# Minibinder design review: AraC effector-binding domain-containing protein

The target was an AraC effector-binding domain-containing protein from Roseateles, possibly a single domain of it.

Target sequence: MPHVETLPAFELLGLSCRTSNAAEMDHQHPERARIGRLWQDFAGSGLQGDVFGAYFDYADRHHADYRVLAGIRAPHSAEERKVNAGATTDRRLQVPAGRYLVFEAQGTLPEALIQTWGEVWAYFEQPGAPERAYGVDLERYLGPGHVQICIGLKD

Starting binder: MSEEQYENHVIILIAAVASYIKSRGFTPEEVSEILEEFYKVKDEIRELYENGELTQEKFVKKLKKLFKKLDRKFR

This is the structural model for those sequences.
Amino acid sequence: MPHVETLPAFELLGLSCRTSNAAEMDHQHPERARIGRLWQDFAGSGLQGDVFGAYFDYADRHHADYRVLAGIRAPHSAEERKVNAGATTDRRLQVPAGRYLVFEAQGTLPEALIQTWGEVWAYFEQPGAPERAYGVDLERYLGPGHVQICIGLKD
Amino acid sequence: MSEEQYENHVIILIAAVASYIKSRGFTPEEVSEILEEFYKVKDEIRELYENGELTQEKFVKKLKKLFKKLDRKFR
């Protein structure tokens, strides 16, 4: 069962791209799929920290293009800043404070994560589902067996 | 490489593969094939880590090789 959490505002630092579900699913032009390459670029970036994926800048809710970020929670301590000083980044993203519906993906990954996205989509298709804000939606990577999908809710 | 750094590499591999599967509309059979390749690479990364040989450069190379193989297979 997903649960509601209120999160404070915070910042992500990482690499981003603009894409769409149509571009990602285009088997005739696989080079147009960008999210896998984004994570490959993140792997070589030198960033170290708490890993996040983020979905934002929705042009028309889930129907059109959007941005994706692969990144970390922005460094807070002097040690964290030093470790990340030479990393390659192109985006700082403010995650708005607010209510998020949190879905837990636990167990064998990536299978549990993929299944949990299916649960998110099914949940929001139900009559009476709360409205999404379409601000920033998160994949919060807590460990090799635990990811949270956090979906921003309208006030 | 520390255990924490190794775990972050595994996390990145997971994120990349999950994003690839989620975005591409694969059949269950295709997903199974992708996961088989994922587990092979995960095992290779673990072996490098246990032998003290895992580096960011080797990890990035393996990740790129994986996706090149997948794109060729599911063109």
């Amino acid at each position: 069962m997903p649960h509601v959490e209120t999160l404070p505002a915070f910042e992500l630092l990482g690499l981003s791209c603009r894409t769409s579900n149509a571009a990602e699913m285009d088997h005739q032009h696989p080079e147009r799929a960008r999210i896998g390459r984004l994570w490959q670029d993140f792997a070589g970036s030198g960033l170290q920290g708490d890993v996040f994926g983020a979905y934002f800048d929705y042009a028309d809710r889930h129907h059109a293009d959007y941005r994706v970020l692969a990144g970390i929670r922005a460094p807070h301590s002097a040690e964290e800043r030093k470790v990340n000083a030479g990393a390659t980044t192109d985006r700082r993203l403010q995650v708005p404070a607010g209510r998020y519906l949190v879905f837990e993906a636990q167990g064998t990954l990536p299978e549990a994560l993929i299944q949990t996205w299916g649960e998110v989509w099914a949940y929001f298709e139900q009559p009476g589902a709360p409205e999404r804000a379409y601000g920033v939606d998160l994949e919060r990577y807590l460990g090799p067996g635990h990811v949270q999908i956090c979906i921003g809710l309208k006030d | 490489m520390s255990e924490e750094q190794y775990e972050n590499h595994v996390i990145i591999l997971i994120a990349a593969v999950a994003s690839y599967i989620k975005s591409r509309g694969f059949t269950p059979e295709e997903v199974s094939e992708i996961l088989e390749e994922f587990y092979k690479v995960k095992d290779e990364i673990r072996e490098l880590y246990e032998n003290g040989e895992l580096t960011q450069e080797k990890f990035v190379k393996k990740l790129k090789k994986l996706f090149k193989k997948l794109d060729r297979k599911f063109r």

All structures and effects on binding were computational predictions, not measurements.

## 1. E7→Q and F38→H

Binder E7 rested on target P144, and F38 on target P110. The variant probably bound far less strongly than the start, by prediction. Both new residues kept those contacts, while binder A16, F59 and V60 lost their packing. Neither mutation could be singled out.

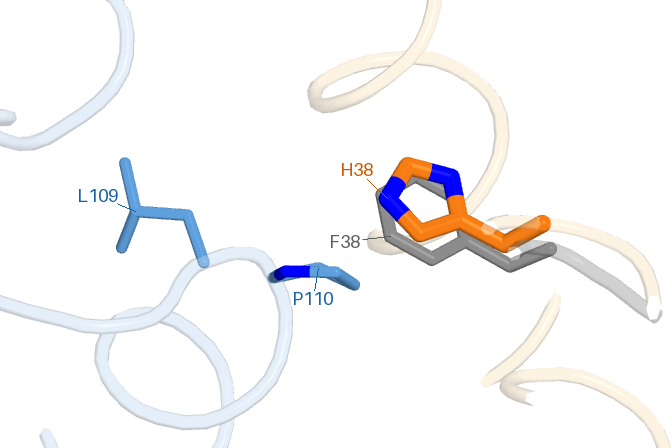
F38→H beside target L109 and P110, with the old side chain gray, the new one orange and target residues blue. Here and below, any dashes link polar atoms that lie close in one sampled model; a bond that most other predictions lack is treated as absent in the text.

## 2. Q5→T, I11→F and A16→V

Binder Q5 hydrogen-bonded to target Q48, I11 lay against target V51, Y141, G143 and P144, and A16 met target W39. Once mutated, the binder was predicted to grip much more loosely than the running best. T5 only grazed Q48, and binder S19 lost its hydrogen bond to W39. The bulkier F11 and V16 kept their partners but may have unseated helix 1.

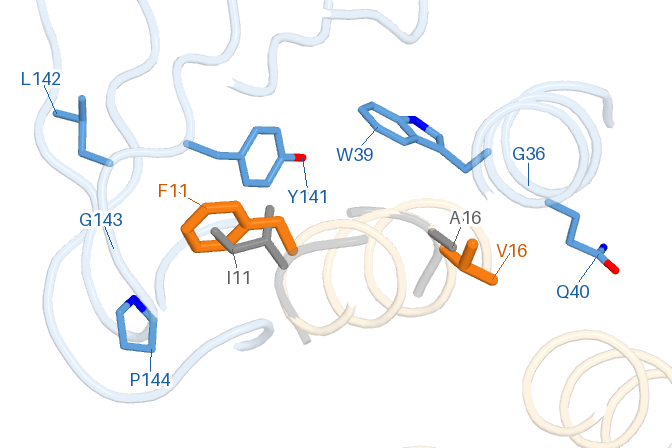
I11→F and A16→V near target W39, Y141 and P144.

## 3. A15→E and F38→H

Binder A15 sat against target W39 and Y141, and F38 against target P110. The modelled interaction suffered greatly. The binder took a different pose, with E15 hydrogen-bonded to target Y55 but near target E139, and H38 disengaged. The aromatic site probably could not accommodate a larger, charged residue.

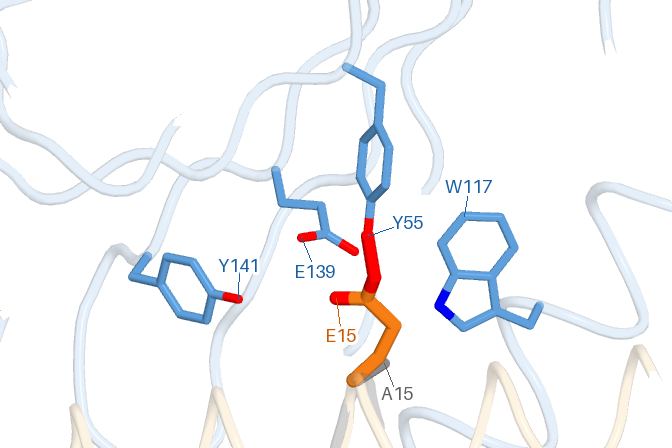
A15→E near target Y55, W117, E139 and Y141, with the old binder laid onto the new pose.

## 4. I14→S, I21→F and L63→F

Binder I14 touched target L109, P110 and P144, I21 touched target I114, and L63 met target Q40. The variant was expected to bind far less strongly. No reliable pose emerged, so lost nonpolar packing at position 14 and crowding by the phenylalanines remained guesses.

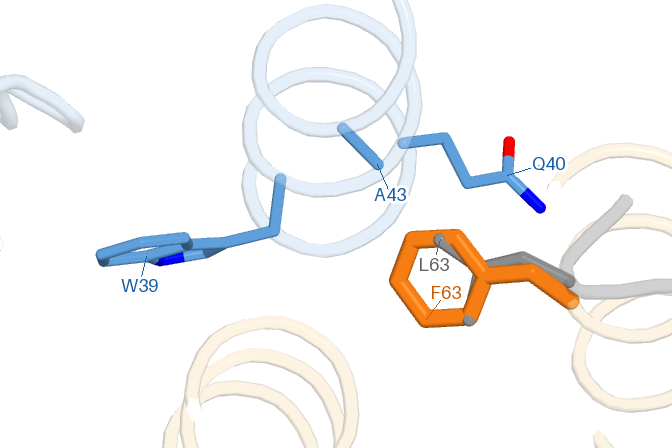
L63→F near target W39, Q40 and A43.

## 5. H9→K and F38→H

Binder H9 had no lasting target contact, while F38 leaned on target P110. With both mutations, the binder was predicted to grip more tightly, and it became the running best. H38 stayed on P110, and binder Y39 and G25 gained hydrogen bonds to target L109 and H27, respectively. Since F38→H also appeared in two poor variants, its accompanying mutation seemed to matter.

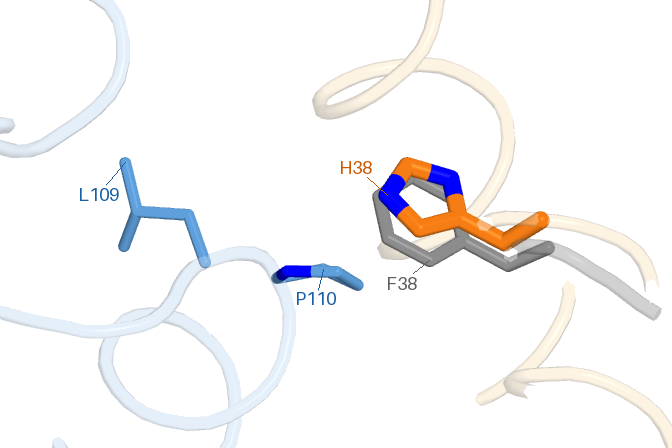
F38→H beside target L109 and P110.

## 6. E7→N and R75→K

Binder E7 lay on target P144, and the terminal R75 brushed target P30. The computed interaction suffered. Both contacts persisted, but binder Q5 lost its hydrogen bond to target Q48, at most a partial explanation.

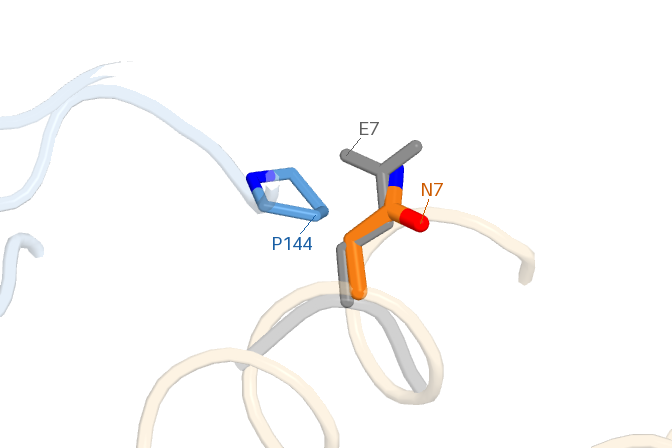
E7→N beside target P144.

## 7. E7→K and E36→K

Binder E7 touched target P144, whereas E36 in helix 2 had no stable target partner. The variant was predicted to bind more strongly, and both lysines were carried forward. K7 remained on P144, joined by binder V10. That V10 contact had also appeared in losing variants, so the more positive charge was perhaps the better explanation.

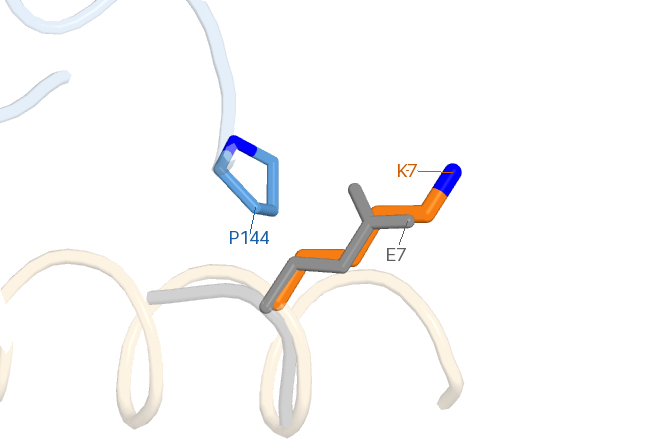
E7→K beside target P144.

## 8. I12→Y and V60→L

Binder I12 packed against target F42 and A43, and V60 skimmed target A43 and G44. After these mutations, the modelled grip was looser than that of the running best. Y12 added target V51 and a hydrogen bond to the target L47 backbone, and L60 packed more closely. However, binder N8 lost its bond to target G49, suggesting that the added bulk disturbed the neighbouring fit.

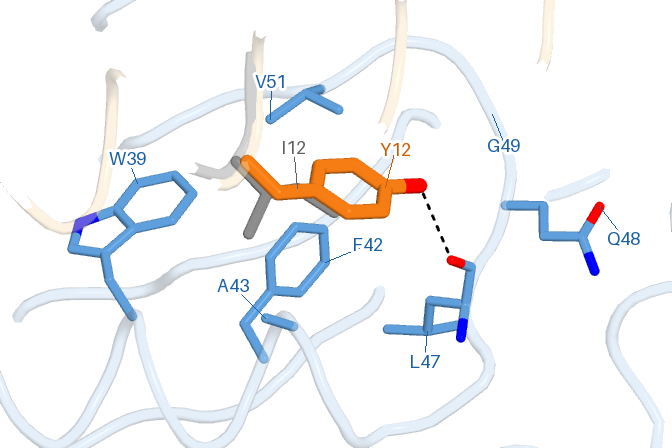
I12→Y among target F42, A43, L47 and V51.

## 9. Y39→F and F59→Y

Binder Y39 hydrogen-bonded to target E111 and the L109 backbone, while F59 grazed target A43. The predicted interaction suffered. F39 lay against target T108 and E111 without either bond, and Y59 remained marginal. Removing the hydroxyl at position 39 was the likely cost.

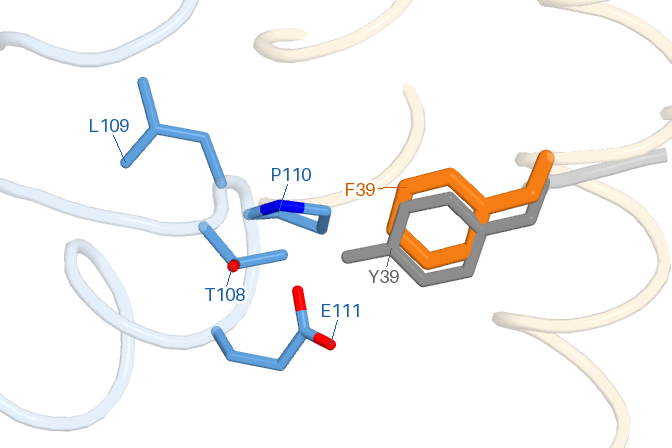
Y39→F beside target T108, L109, P110 and E111.

## 10. I11→M and Q56→R

Binder I11 contacted target V51, Y141, G143 and P144, and Q56 hydrogen-bonded to the target A43 backbone. The variant was expected to bind about as strongly, and was not kept. M11 retained only Y141 and G143, while R56 moved to target G46. New packing of binder V60 on A43 may have offset the losses.

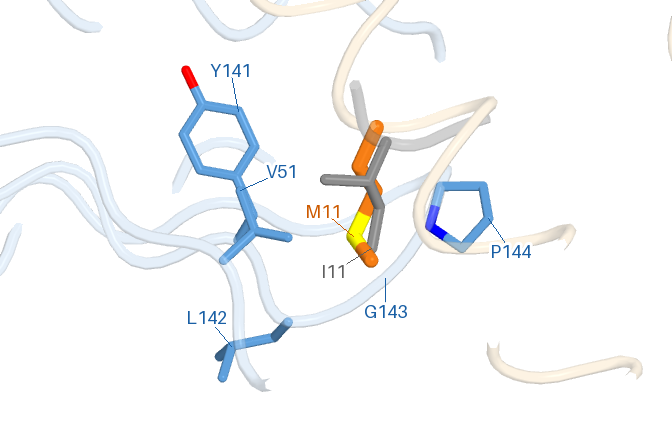
I11→M among target V51, Y141, G143 and P144.

## 11. R24→Q, L35→F and F74→R

Binder R24 rested on target P30, L35 met target P110 and E111, and F74 brushed target H27. Once these were replaced, the binder was predicted to grip more loosely. F35 added target I114 and R74 reached P30, but Q24 made only glancing contacts. Losing the long arginine at position 24 may have outweighed the gains.

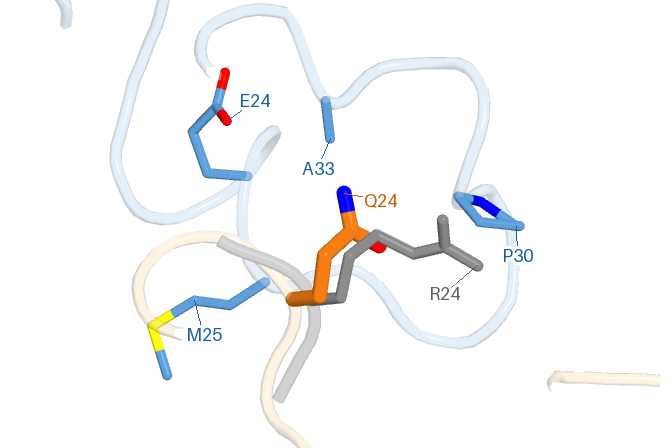
R24→Q near target E24, M25, P30 and A33.

## 12. V60→L and L63→S

In binder helix 3, V60 skimmed target A43 and G44, and L63 lay on target Q40. The modelled interaction suffered badly. The pose shifted, neither new residue held a contact, and binder K7 and V10 left target P144. Leucine at position 63 may have helped position the helices, although V60→L had also appeared in a weaker design.

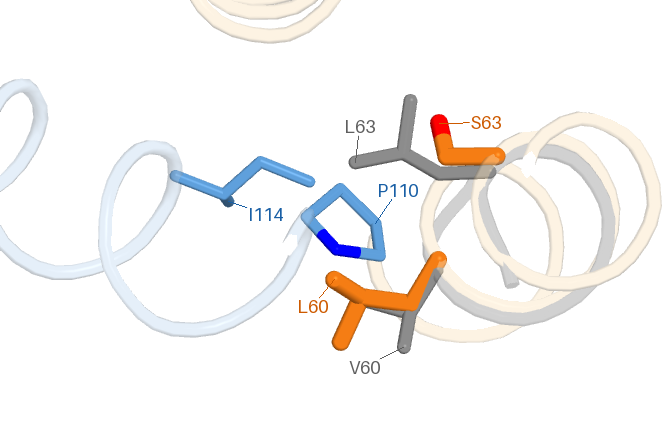
V60→L and L63→S with target P110 and I114, the old binder laid onto the new pose.

## 13. N8→Y and K22→V

Binder N8 hydrogen-bonded to the target G49 backbone. Binder K22 bonded to target Y55, lay across W117 and W121, and formed a salt bridge with E139. The variant was predicted to bind far less strongly. In a different pose, Y8 occupied those tryptophans and V22 met target W39, V51 and Y141. Lysine's reach and charge had probably helped set the orientation, though the new tyrosine may also have competed for its site.

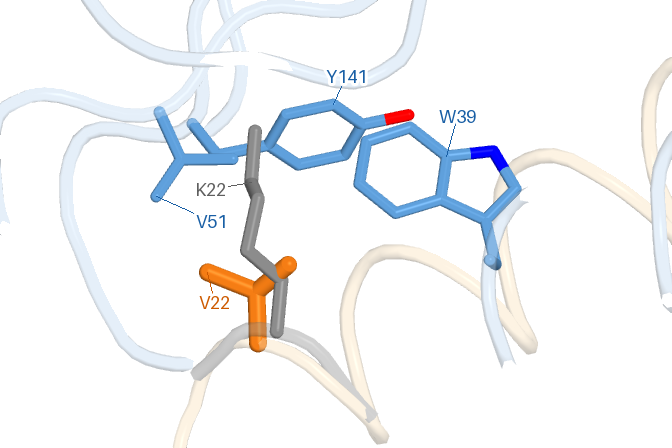
K22→V near target W39, V51 and Y141, with the old binder laid onto the new pose.

## 14. A15→L and S19→W

Binder A15 sat against target W39 and Y141, while S19 touched target I35 and hydrogen-bonded to W39. With both enlarged, the computed grip was much looser. The hydrogen bond vanished and the pose shifted, pulling binder I14, I21 and K22 off target P110, I114 and W117, respectively. The middle of helix 1 apparently had little spare room.

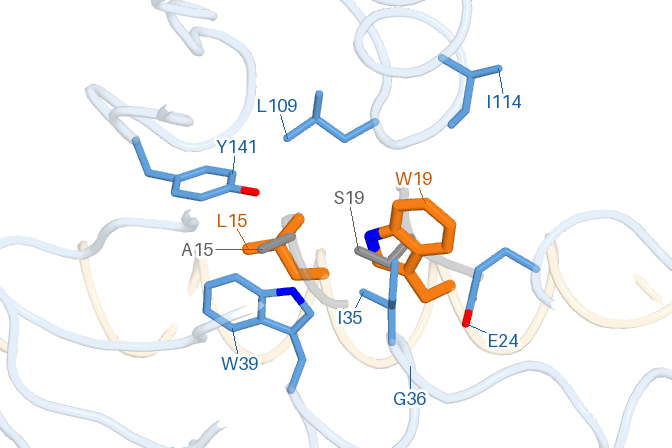
S19→W and A15→L near target I35, W39 and Y141.

## 15. R24→I and F67→H

Binder R24 touched target P30, and F67 touched target Q40. The interaction was predicted to suffer. I24 moved to target H27, while H67 added target G36 and a hydrogen bond to Q40. These contacts did not explain the decline.

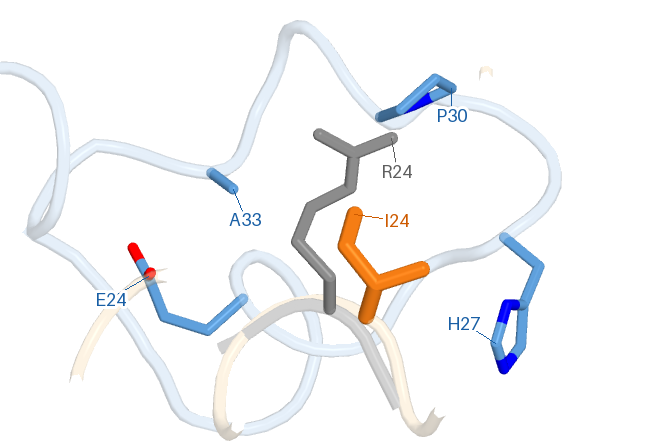
R24→I near target E24, H27, P30 and A33.

## 16. A15→D, L35→F and L63→Y

Binder A15 met target W39 and Y141, L35 met target P110 and E111, and L63 met target Q40. The variant was expected to bind far less strongly. It could not be placed with confidence. An acid facing aromatic rings was a plausible cause, echoing trial 3, but was not tested alone.

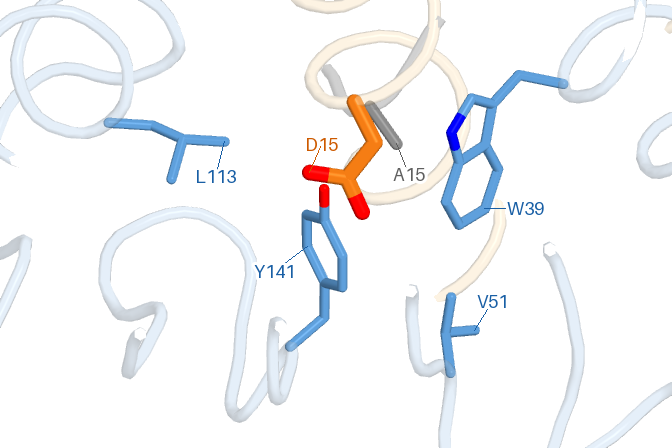
A15→D near target W39, V51, L113 and Y141, with the variant laid onto the earlier pose.

## 17. K7→G and V10→A

Binder K7 and V10 both lay on target P144. Once they were shortened, the binder was predicted to grip far more loosely. Neither replacement held a contact, and binder I11 also lost P144. Uncovering this proline probably hurt, and glycine may have weakened the helix.

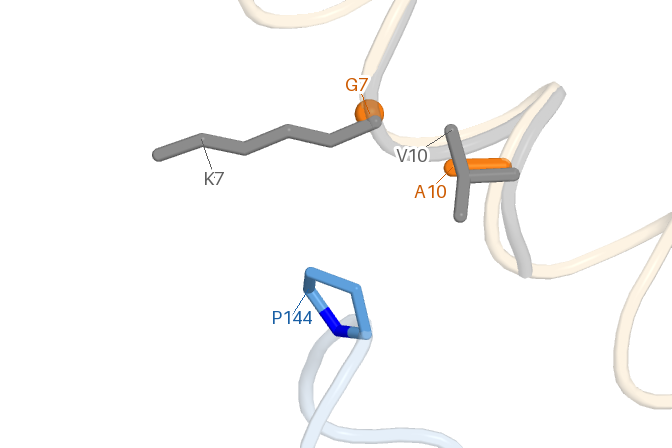
K7→G and V10→A beside target P144.

## 18. N8→D and K22→R

Binder N8 bonded to the target G49 backbone, and K22 engaged target Y55, W117, W121 and E139. The computed interaction suffered. D8, whose side chain cannot donate a hydrogen bond, only grazed G49. R22 kept Y55 and W117 but lost W121 and the salt bridge, so either conservative swap could have been responsible.

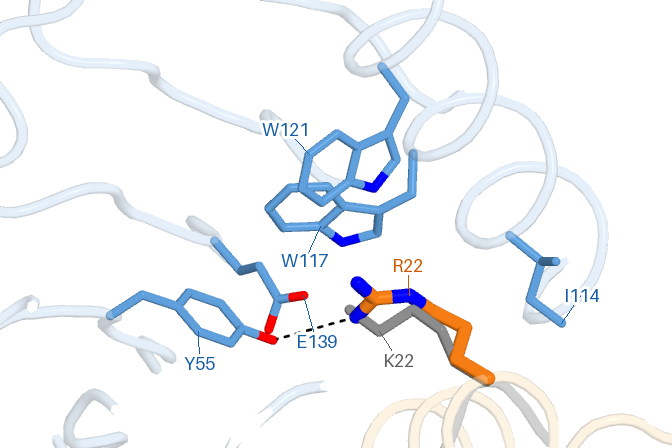
K22→R among target Y55, W117, W121 and E139.

## 19. T27→S, Q56→H and L70→I

Binder Q56 hydrogen-bonded to the target A43 backbone, while T27 in a loop and L70 in helix 3 had no lasting target contacts. The variant was predicted to bind more strongly and became the running best. H56 only brushed target A43 and G44, and S27 and I70 stayed unengaged. Binder S19, S23 and R24 gained packing on target W39, I35 and H27, respectively, while S19 left I35, suggesting an indirect resettling of helix 1.

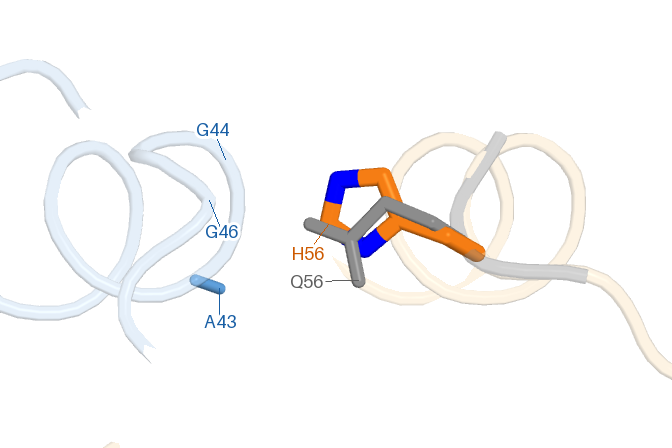
Q56→H near target A43, G44 and G46.

## The final design and what the target wants

The design from trial 19 was the best overall, carrying E7→K, H9→K, T27→S, E36→K, F38→H, Q56→H and L70→I. Its interface was modelled with confidence, and its predicted binding was far better than the start's.

Final binder: MSEEQYKNKVIILIAAVASYIKSRGFSPEEVSEILKEHYKVKDEIRELYENGELTHEKFVKKLKKLFKKIDRKFR

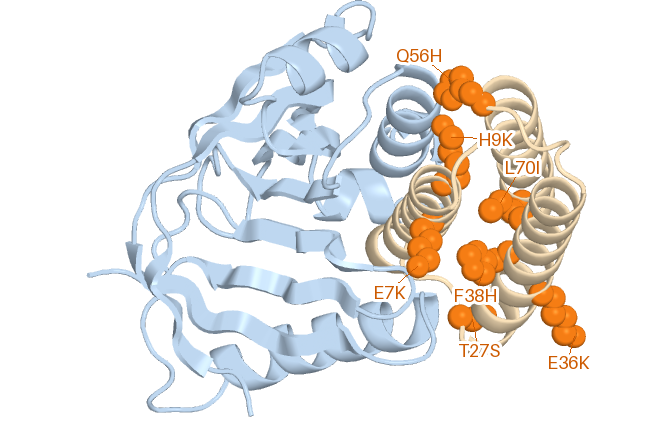
The final complex, with the target pale blue, the binder pale orange and side chains that differ from the start as orange spheres.

The predictions favored an interface carried by binder helix 1. K7 and V10 covered target P144, and aliphatic I11, I12, I14 and I21 met the nonpolar surfaces around target Y141, F42, P110 and I114. Small binder residues at 15, 16 and 19 fitted against target W39. Binder N8 bonded to the target G49 backbone, K22 reached target Y55 and W117, and R24 engaged target E24 and H27.

On helix 2, they favored L35 and H38 against target P110, and a tyrosine at 39 to bond with target L109 and E111. On helix 3, they favored keeping hydrophobic L63 and F67, the latter against target Q40. Added lysines accompanied two of the gains.

The predictions argued against bulk or acids at binder position 15, a large ring at 19, trimming positions 7 and 10, and replacing K22, R24 or Y39. Because mutations always came in groups, each of these single-position preferences remained an inference.